Engineer: The target is an Hsp20/alpha crystallin family protein from a Bryobacteraceae bacterium: MTVFLFSAPRQVAEWSPAVDIYRTVNGWILKFDLAGVRLEDVHVHFGKRCVKLSGVRRDSMLEDFCTHYSMEITYSRFERTVDLPEDLDAVKSRLEYQDGILLVRITRREEKTNE

The starting nanobody, numbered sequentially: QVQLVESGGGLVQAGGSLRLSCAVSGRSLSRGLKGWFRQAPGKEREFVAGINGADGTTYVADSAKGRFTISRDNAKNSVYLQMDSLKPEDTALYYCAAGVPVEGYNPSDLGLYIYWGQGTQVTVSS

Predicted complex (target, then binder):
């Protein structure tokens, strides 16, 4: 039996979602594992050189006649910051969410001609 | 699955008004980004107006500023576009779109809107 001496919840986000980062020809793809997260509870912040994902994963199981036996899934606030090696001021973003996966597709905007 | 259904389009004379409605069903996105876009034949889809669901901040494209107003009703999970002083160049297929709460964004960026409706036609005759 593994017992944590500090069972109190952590003050900040207790969960940092896993992320895969792909470099593409014209930018980036960030793939976040948000299993069990409702899309309405997700917040995306685009900073100068980063993308910050935050929100809460809610436990929807409300059962009156059970006790916790073994609990491994973190149902709490989450936060993940992804730093990128280039400025994001001149990019377009596309968000897709399916099966608990959030894709953030970042592409450089085409350079405009003088017109 | 989230569905967006637009209504309120139609034929209207120049100078007239229309009110478009967008009902969001399936799962609530009341705090998320909502927007209206339009696409005329032979043109790219363009931003018309948007509203940030978290704080209610609204954005209106320059071509519609002073004429169009976006609003919402969170209890009905609905978004509205009031279009006044309509011009023939406003003729287009109007789309409702929705996304998550986003900061540090350009509201005209199509890619920030995850769900899209099928569109409602607005035709403005001269």
């Amino acid at each position: 039996m593994t017992v944590f001496l500090f069972s109190a919840p952590r003050q900040v986000a207790e969960w940092s979602p896993a992320v895969d980062i792909y470099r593409t020809v014209n930018g980036w793809i960030l793939k976040f594992d948000l299993a069990g997260v409702r899309l309405e509870d997700v917040h995306v912040h685009f900073g100068k050189r980063c993308v910050k994902l935050s929100g809460v994963r809610r436990d929807s199981m409300l059962e009156d006649f059970c006790t916790h036996y073994s609990m491994e899934i973190t149902y709490s606030r989450f936060e993940r910051t992804v730093d990128l090696p280039e400025d994001l001021d001149a990019v377009k973003s596309r968000l897709e969410y399916q099966d608990g996966i959030l894709l953030v597709r970042i592409t450089r905007r085409e350079e405009k001609t003088n017109e | 699955q989230v569905q967006l259904v637009e209504s309120g389009g139609g034929l209207v004379q120049a100078g007239g008004s229309l009110r478009l409605s967008c009902a969001v069903s399936g799962r609530s996105l009341s705090r998320g980004l909502k927007g209206w876009f339009r696409q005329a034949p032979g043109k790219e889809r363009e931003f018309v107006a948007g509203i940030n669901g978290a704080d209610g901040t609204t954005y209106v494209a320059d071509s519609a500023k002073g004429r169009f107003t976006i609003s919402r009703d969170n209890a009905k999970n609905s978004v509205y576009l009031q279009m006044d002083s309509l011009k023939p160049e406003d003729t287009a297929l109007y789309y409702c779109a929705a996304g998550v709460p986003v900061e540090g964004y350009n509201p005209s960026d199509l890619g920030l809107y995850i769900y899209w409706g099928q569109g409602t036609q607005v035709t403005v005759s001269s």

Analyst: All structures and binding outcomes here are computed, and none has been tested experimentally.

Engineer: In the binder's CDR3, V100 rests against target L39 and V42, and G111 makes a backbone hydrogen bond with target L95. Does V100→I + G111→R hold on more tightly?

Analyst: Seemingly not; its predicted grip loosens sharply, and no reliable bound structure emerges. Arginine may crowd the close backbone approach that glycine allows, though isoleucine could contribute.

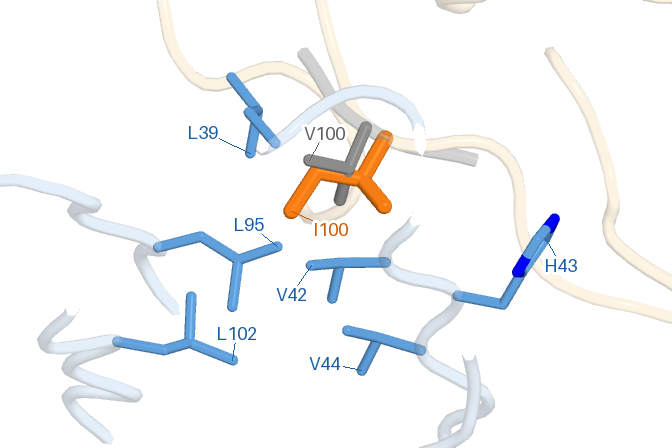
V100→I near target L39, V42 and L95, with the old side chain gray, the new one orange and target residues blue. Each close-up shows one of several predicted models, with close polar atoms joined by dashes; only those that persist from model to model count as bonds in the text.

Engineer: Binder S28, in CDR1, only grazes target E40. Is S28→N + G111→L, again replacing the glycine bonded to target L95, bad news for binding?

Analyst: Yes, predicted binding suffers badly, with no dependable placement. Both variants replace G111, which suggests little room for a side chain there.

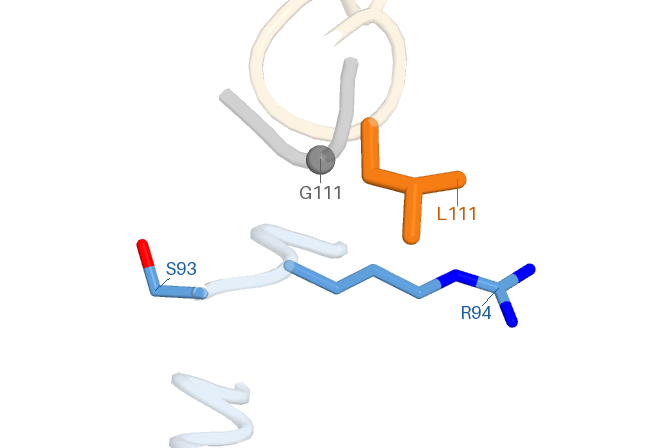
G111→L beside target S93 and R94.

Engineer: V100→L + G104→M changes the valine against target L39 and V42 and a glycine brushing target F46. Is binding preserved, improved or reduced?

Analyst: Reduced, in the prediction. L100 trades target V42 for L95, and M104 lies against target H45 and F46. Added bulk may strain the loop, but the contacts don't single out either mutation.

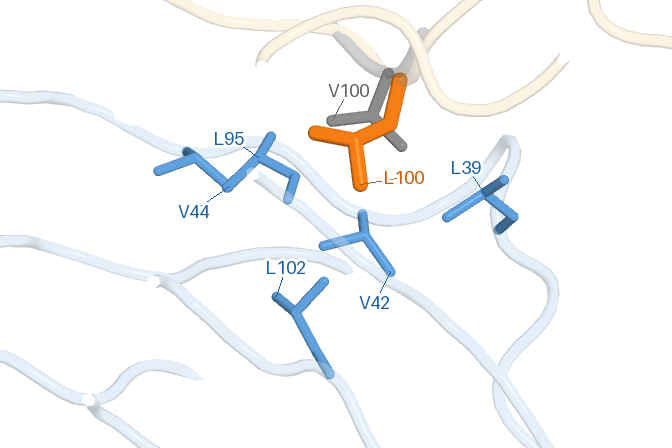
V100→L near target L39, V42 and L95.

Engineer: Binder P101 touches target H43 and bonds to V44's backbone, while binder I114 meets target L39 and L95. Better or worse after P101→L + I114→K?

Analyst: Much worse, apparently; the model finds no convincing complex. A charge between two leucines is a plausible cost, though L101 may share the blame.

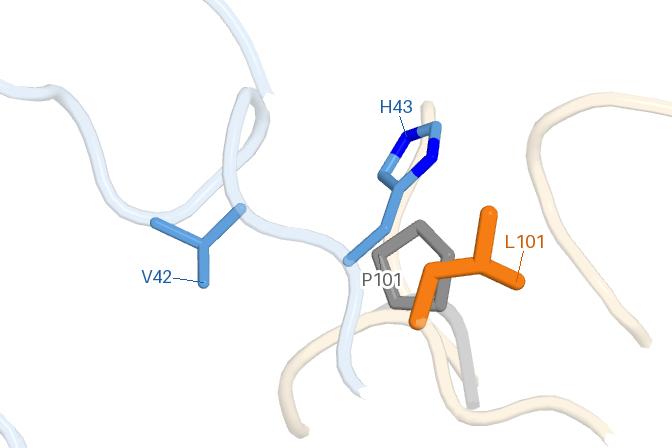
P101→L beside target V42 and H43.

Engineer: Binder E103 touches target H43, hydrogen-bonds to H45 and pairs backbones with V44 and F46; V100 meets target L39 and V42. Does V100→P + E103→S grip more tightly?

Analyst: Seemingly yes, by a lot, making it the running best. S103 keeps the backbone pairing and hydrogen-bonds to both histidines. P100 sits against target L39 and L95, and binder R31 gains a bond to target E40's backbone. A short hydroxyl may suit the histidines while proline stiffens the loop, but their shares are unresolved.

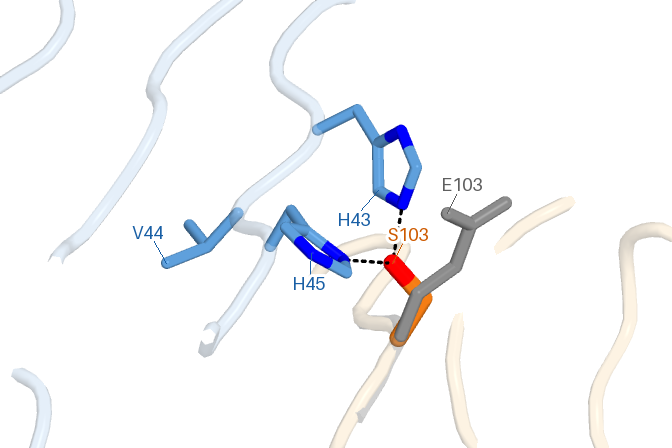
E103→S beside target H43, V44 and H45.

Engineer: Binder P101 now touches target V42 and H43 and bonds to V44. Binder N106 skims target R109, while K34 and D55 make no lasting contact. Is K34→L + D55→E + P101→N + N106→D bad news?

Analyst: No, predicted binding rises, and all four carry forward. N101 adds a backbone bond to target V42, probably using the amide hydrogen proline lacks. The other three make no steady contact, so credit is uncertain. Binder R31 gains a salt bridge with target E40, though it nears the like-charged R58.

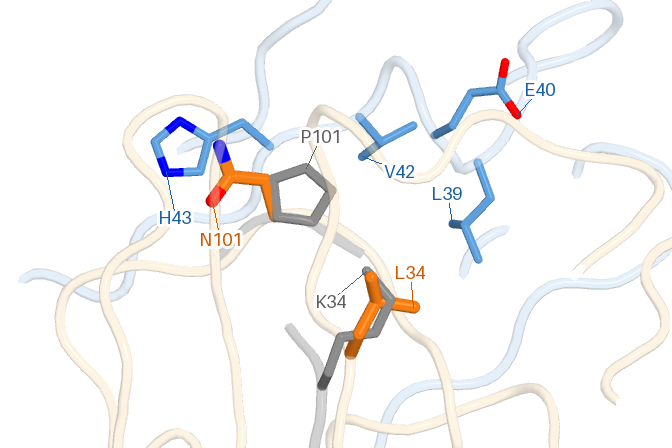
P101→N and K34→L, with target L39, E40, V42 and H43.

Engineer: Binder P100 nestles against target L39, V42 and L95, N101 and S103 bond along target V42 to F46, and Y115 touches target L39. Is binding preserved, improved or reduced by P100→L + N101→Q + S103→V + Y115→H?

Analyst: Greatly reduced, by prediction, with no trustworthy binding mode. Losing proline's rigidity and serine's hydroxyl could both matter, but four simultaneous mutations obscure the cause.

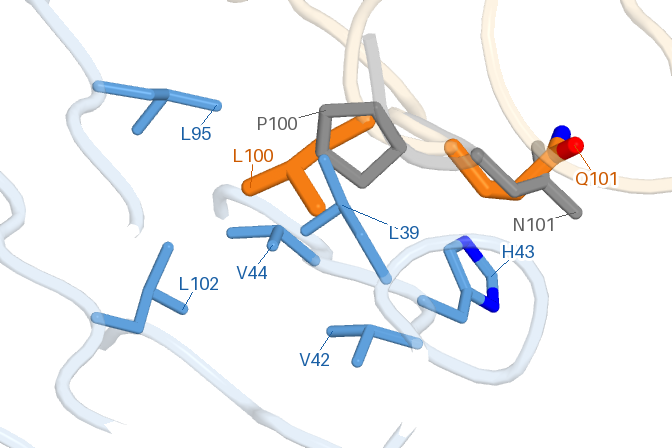
P100→L and N101→Q laid onto the earlier design's pose, near target L39, V42, H43 and L95.

Engineer: Binder S28 and G111 use their backbones to bond to target E40 and L95, respectively. Better or worse after S28→E + G111→I?

Analyst: Far worse, apparently. I111 presses against target K92, S93 and R94 and loses the L95 bond, consistent with this position needing glycine. E28 keeps its bond but brings an acid near target E40, whose salt bridge with binder R31 disappears.

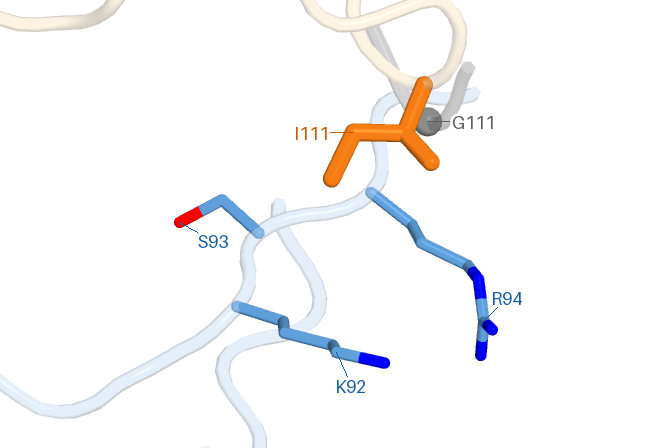
G111→I beside target K92, S93 and R94.

Engineer: Binder R31 forms salt bridges with target E40 and D41, and S103 bonds to target H43 through F46. Does R31→K + S103→P hold on more tightly?

Analyst: Seemingly not; the modelled grip loosens greatly. K31 keeps only the D41 bridge, and P103 loses serine's hydrogen bonds. Proline has neither a hydroxyl nor a backbone amide hydrogen, so it likely disrupts the strand pairing.

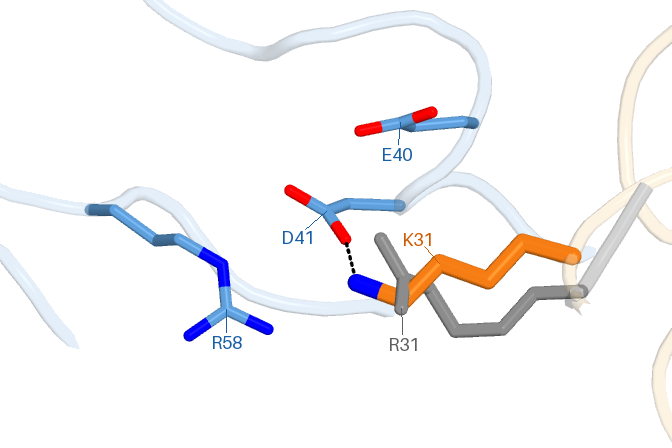
R31→K near target E40, D41 and R58.

Engineer: Is S103→K + Y115→W bad news? The serine bonds to target H43 and H45, and the tyrosine leans on target L39.

Analyst: Yes, predicted binding suffers heavily. K103 retains the backbone pairing but loses both histidine bonds, while W115 still meets target L39. That suggests serine's side chain matters, although tryptophan's bulk could also hurt.

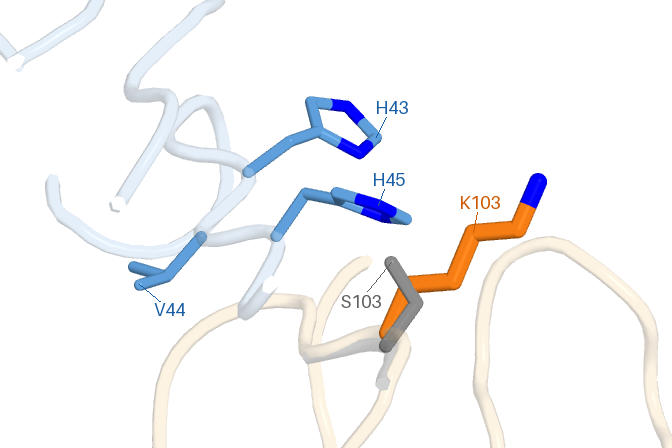
S103→K beside target H43, V44 and H45.

Engineer: Binder R27 touches target E40. Binder Y105 lies against target F46, K92 and S93 and bonds to the V91 and S93 backbones. Is binding preserved, improved or reduced following R27→K + Y105→H?

Analyst: Preserved, the model suggests, and the running best stays. K27 drifts out of contact, but H105 still meets target F46 and bonds to S93. Another polar ring can apparently do much of tyrosine's job.

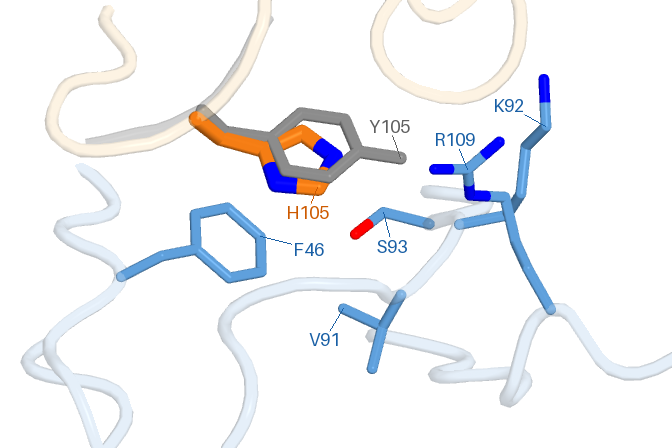
Y105→H near target F46, V91, K92 and S93.

Engineer: Binder R27 meets target E40, P100 meets L39, V42 and L95, V102 meets F46, and D109 grazes K92, S93 and R109. Better or worse after R27→K + P100→N + V102→I + D109→N?

Analyst: Much worse, apparently, with no credible docked structure. K27 was tolerated before, so I suspect polar asparagine in proline's hydrophobic spot, without clearing the other two mutations.

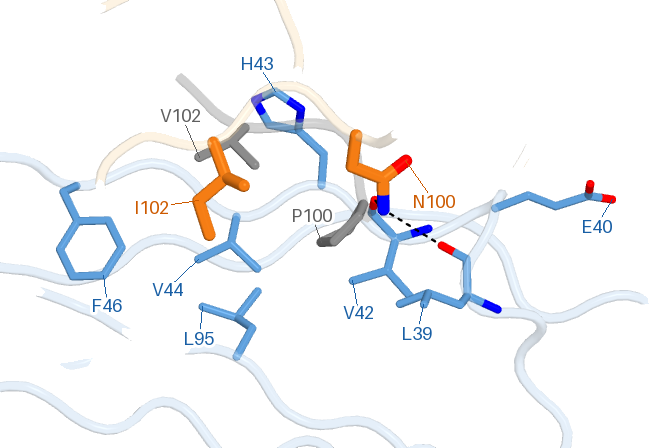
P100→N and V102→I near target L39, V42, F46 and L95.

Engineer: Binder G53, in CDR2, and S108, in CDR3, have no steady target contact. Does G53→A + S108→R grip more tightly?

Analyst: Seemingly yes, and it becomes the running best. Neither new residue settles against the target. Binder N101 gains bonds to the target E40 and V42 backbones, but those also appear in losing variants, so contacts don't explain the gain.

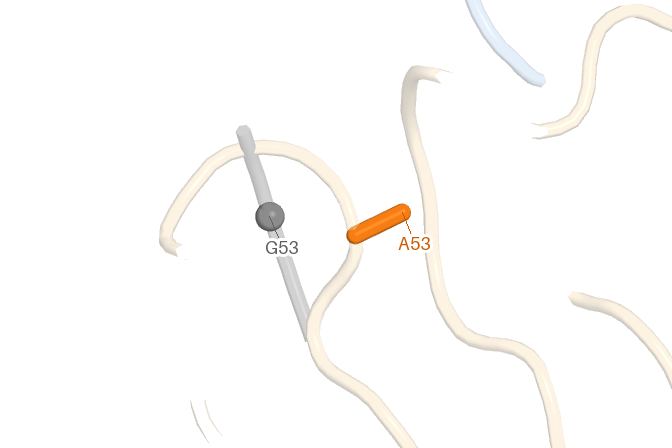
G53→A, with no target residue close enough to draw.

Engineer: Binder S28 bonds to target E40, N101 to E40, V42 and V44, L110 brushes target R94, and A53 has no lasting contact. Is S28→T + A53→L + N101→Q + L110→E bad news?

Analyst: No, the prediction is neutral, so the running best stands. T28 adds a bond to target E40, while L53 and E110 stay clear. Q101 loses asparagine's side-chain bonds but keeps the backbone pairing, which may be what counts there.

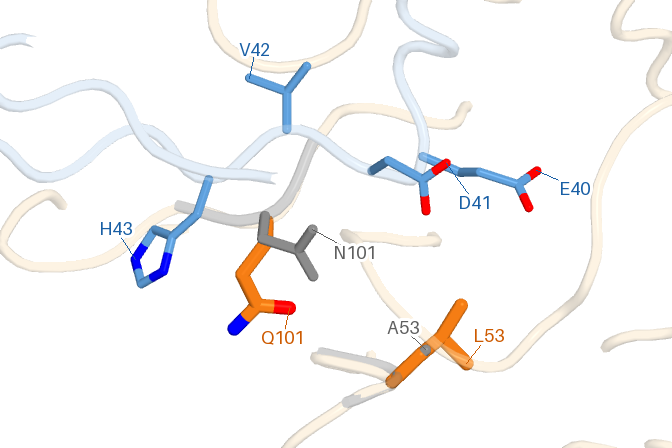
N101→Q and A53→L, with target E40, D41, V42 and H43.

Engineer: Binder G104 skims target H45 and F46, and I114 contacts target L39, L95, E96 and Y97. Is binding preserved, improved or reduced after G104→L + I114→L?

Analyst: Sharply reduced, as modelled. L114 keeps the same partners, while L104 lies against target H45 and F46, and binder Y105 loses F46. As with methionine earlier, bulk at 104 may displace the loop, though neither variant isolates it.

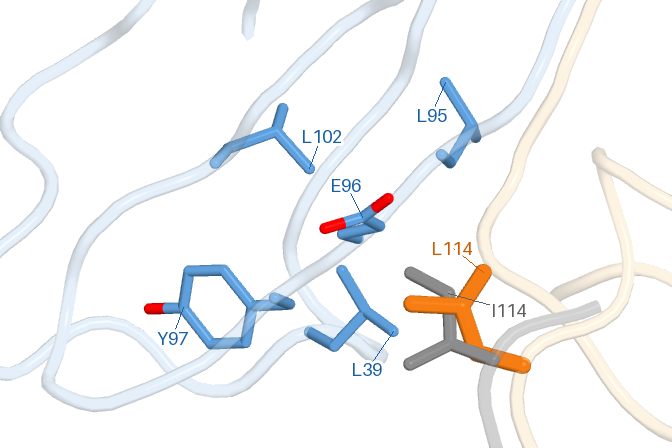
I114→L near target L39, L95, E96 and Y97.

Engineer: Which design is best overall?

Analyst: The one carrying K34→L + G53→A + D55→E + V100→P + P101→N + E103→S + N106→D + S108→R, with a confidently modelled interface and far better predicted binding than the start: QVQLVESGGGLVQAGGSLRLSCAVSGRSLSRGLLGWFRQAPGKEREFVAGINAAEGTTYVADSAKGRFTISRDNAKNSVYLQMDSLKPEDTALYYCAAGPNVSGYDPRDLGLYIYWGQGTQVTVSS

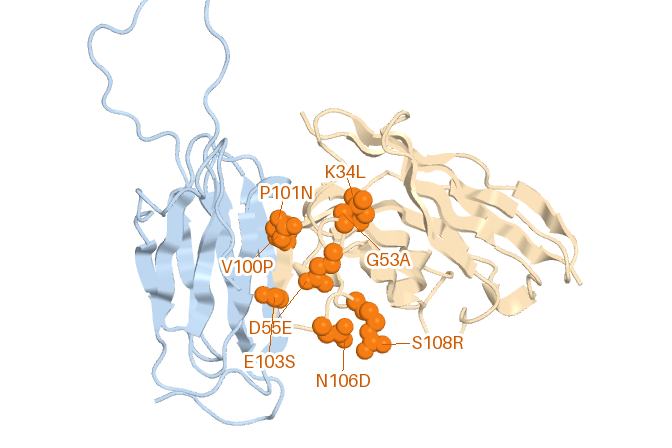
The final complex, with the target pale blue, the binder pale orange and side chains differing from the start as orange spheres.

Engineer: What does this target want from a binder?

Analyst: The predictions favor a CDR3 that pairs backbones with two target strands: binder 101 and 103 with target V42, V44 and F46, and binder G111 with target L95. They favor asparagine or glutamine at 101, and serine at 103 for target H43 and H45. Binder P100, L112, I114 and Y115 cover the hydrophobic patch around target L39 and L95, while V102 and a polar ring at 105 meet target F46. In CDR1, R31 complements acidic target D41.

Though every mutation came in combination, the predictions argue against bulk at binder 104 or 111, replacing P100 or S103, and charge at 114.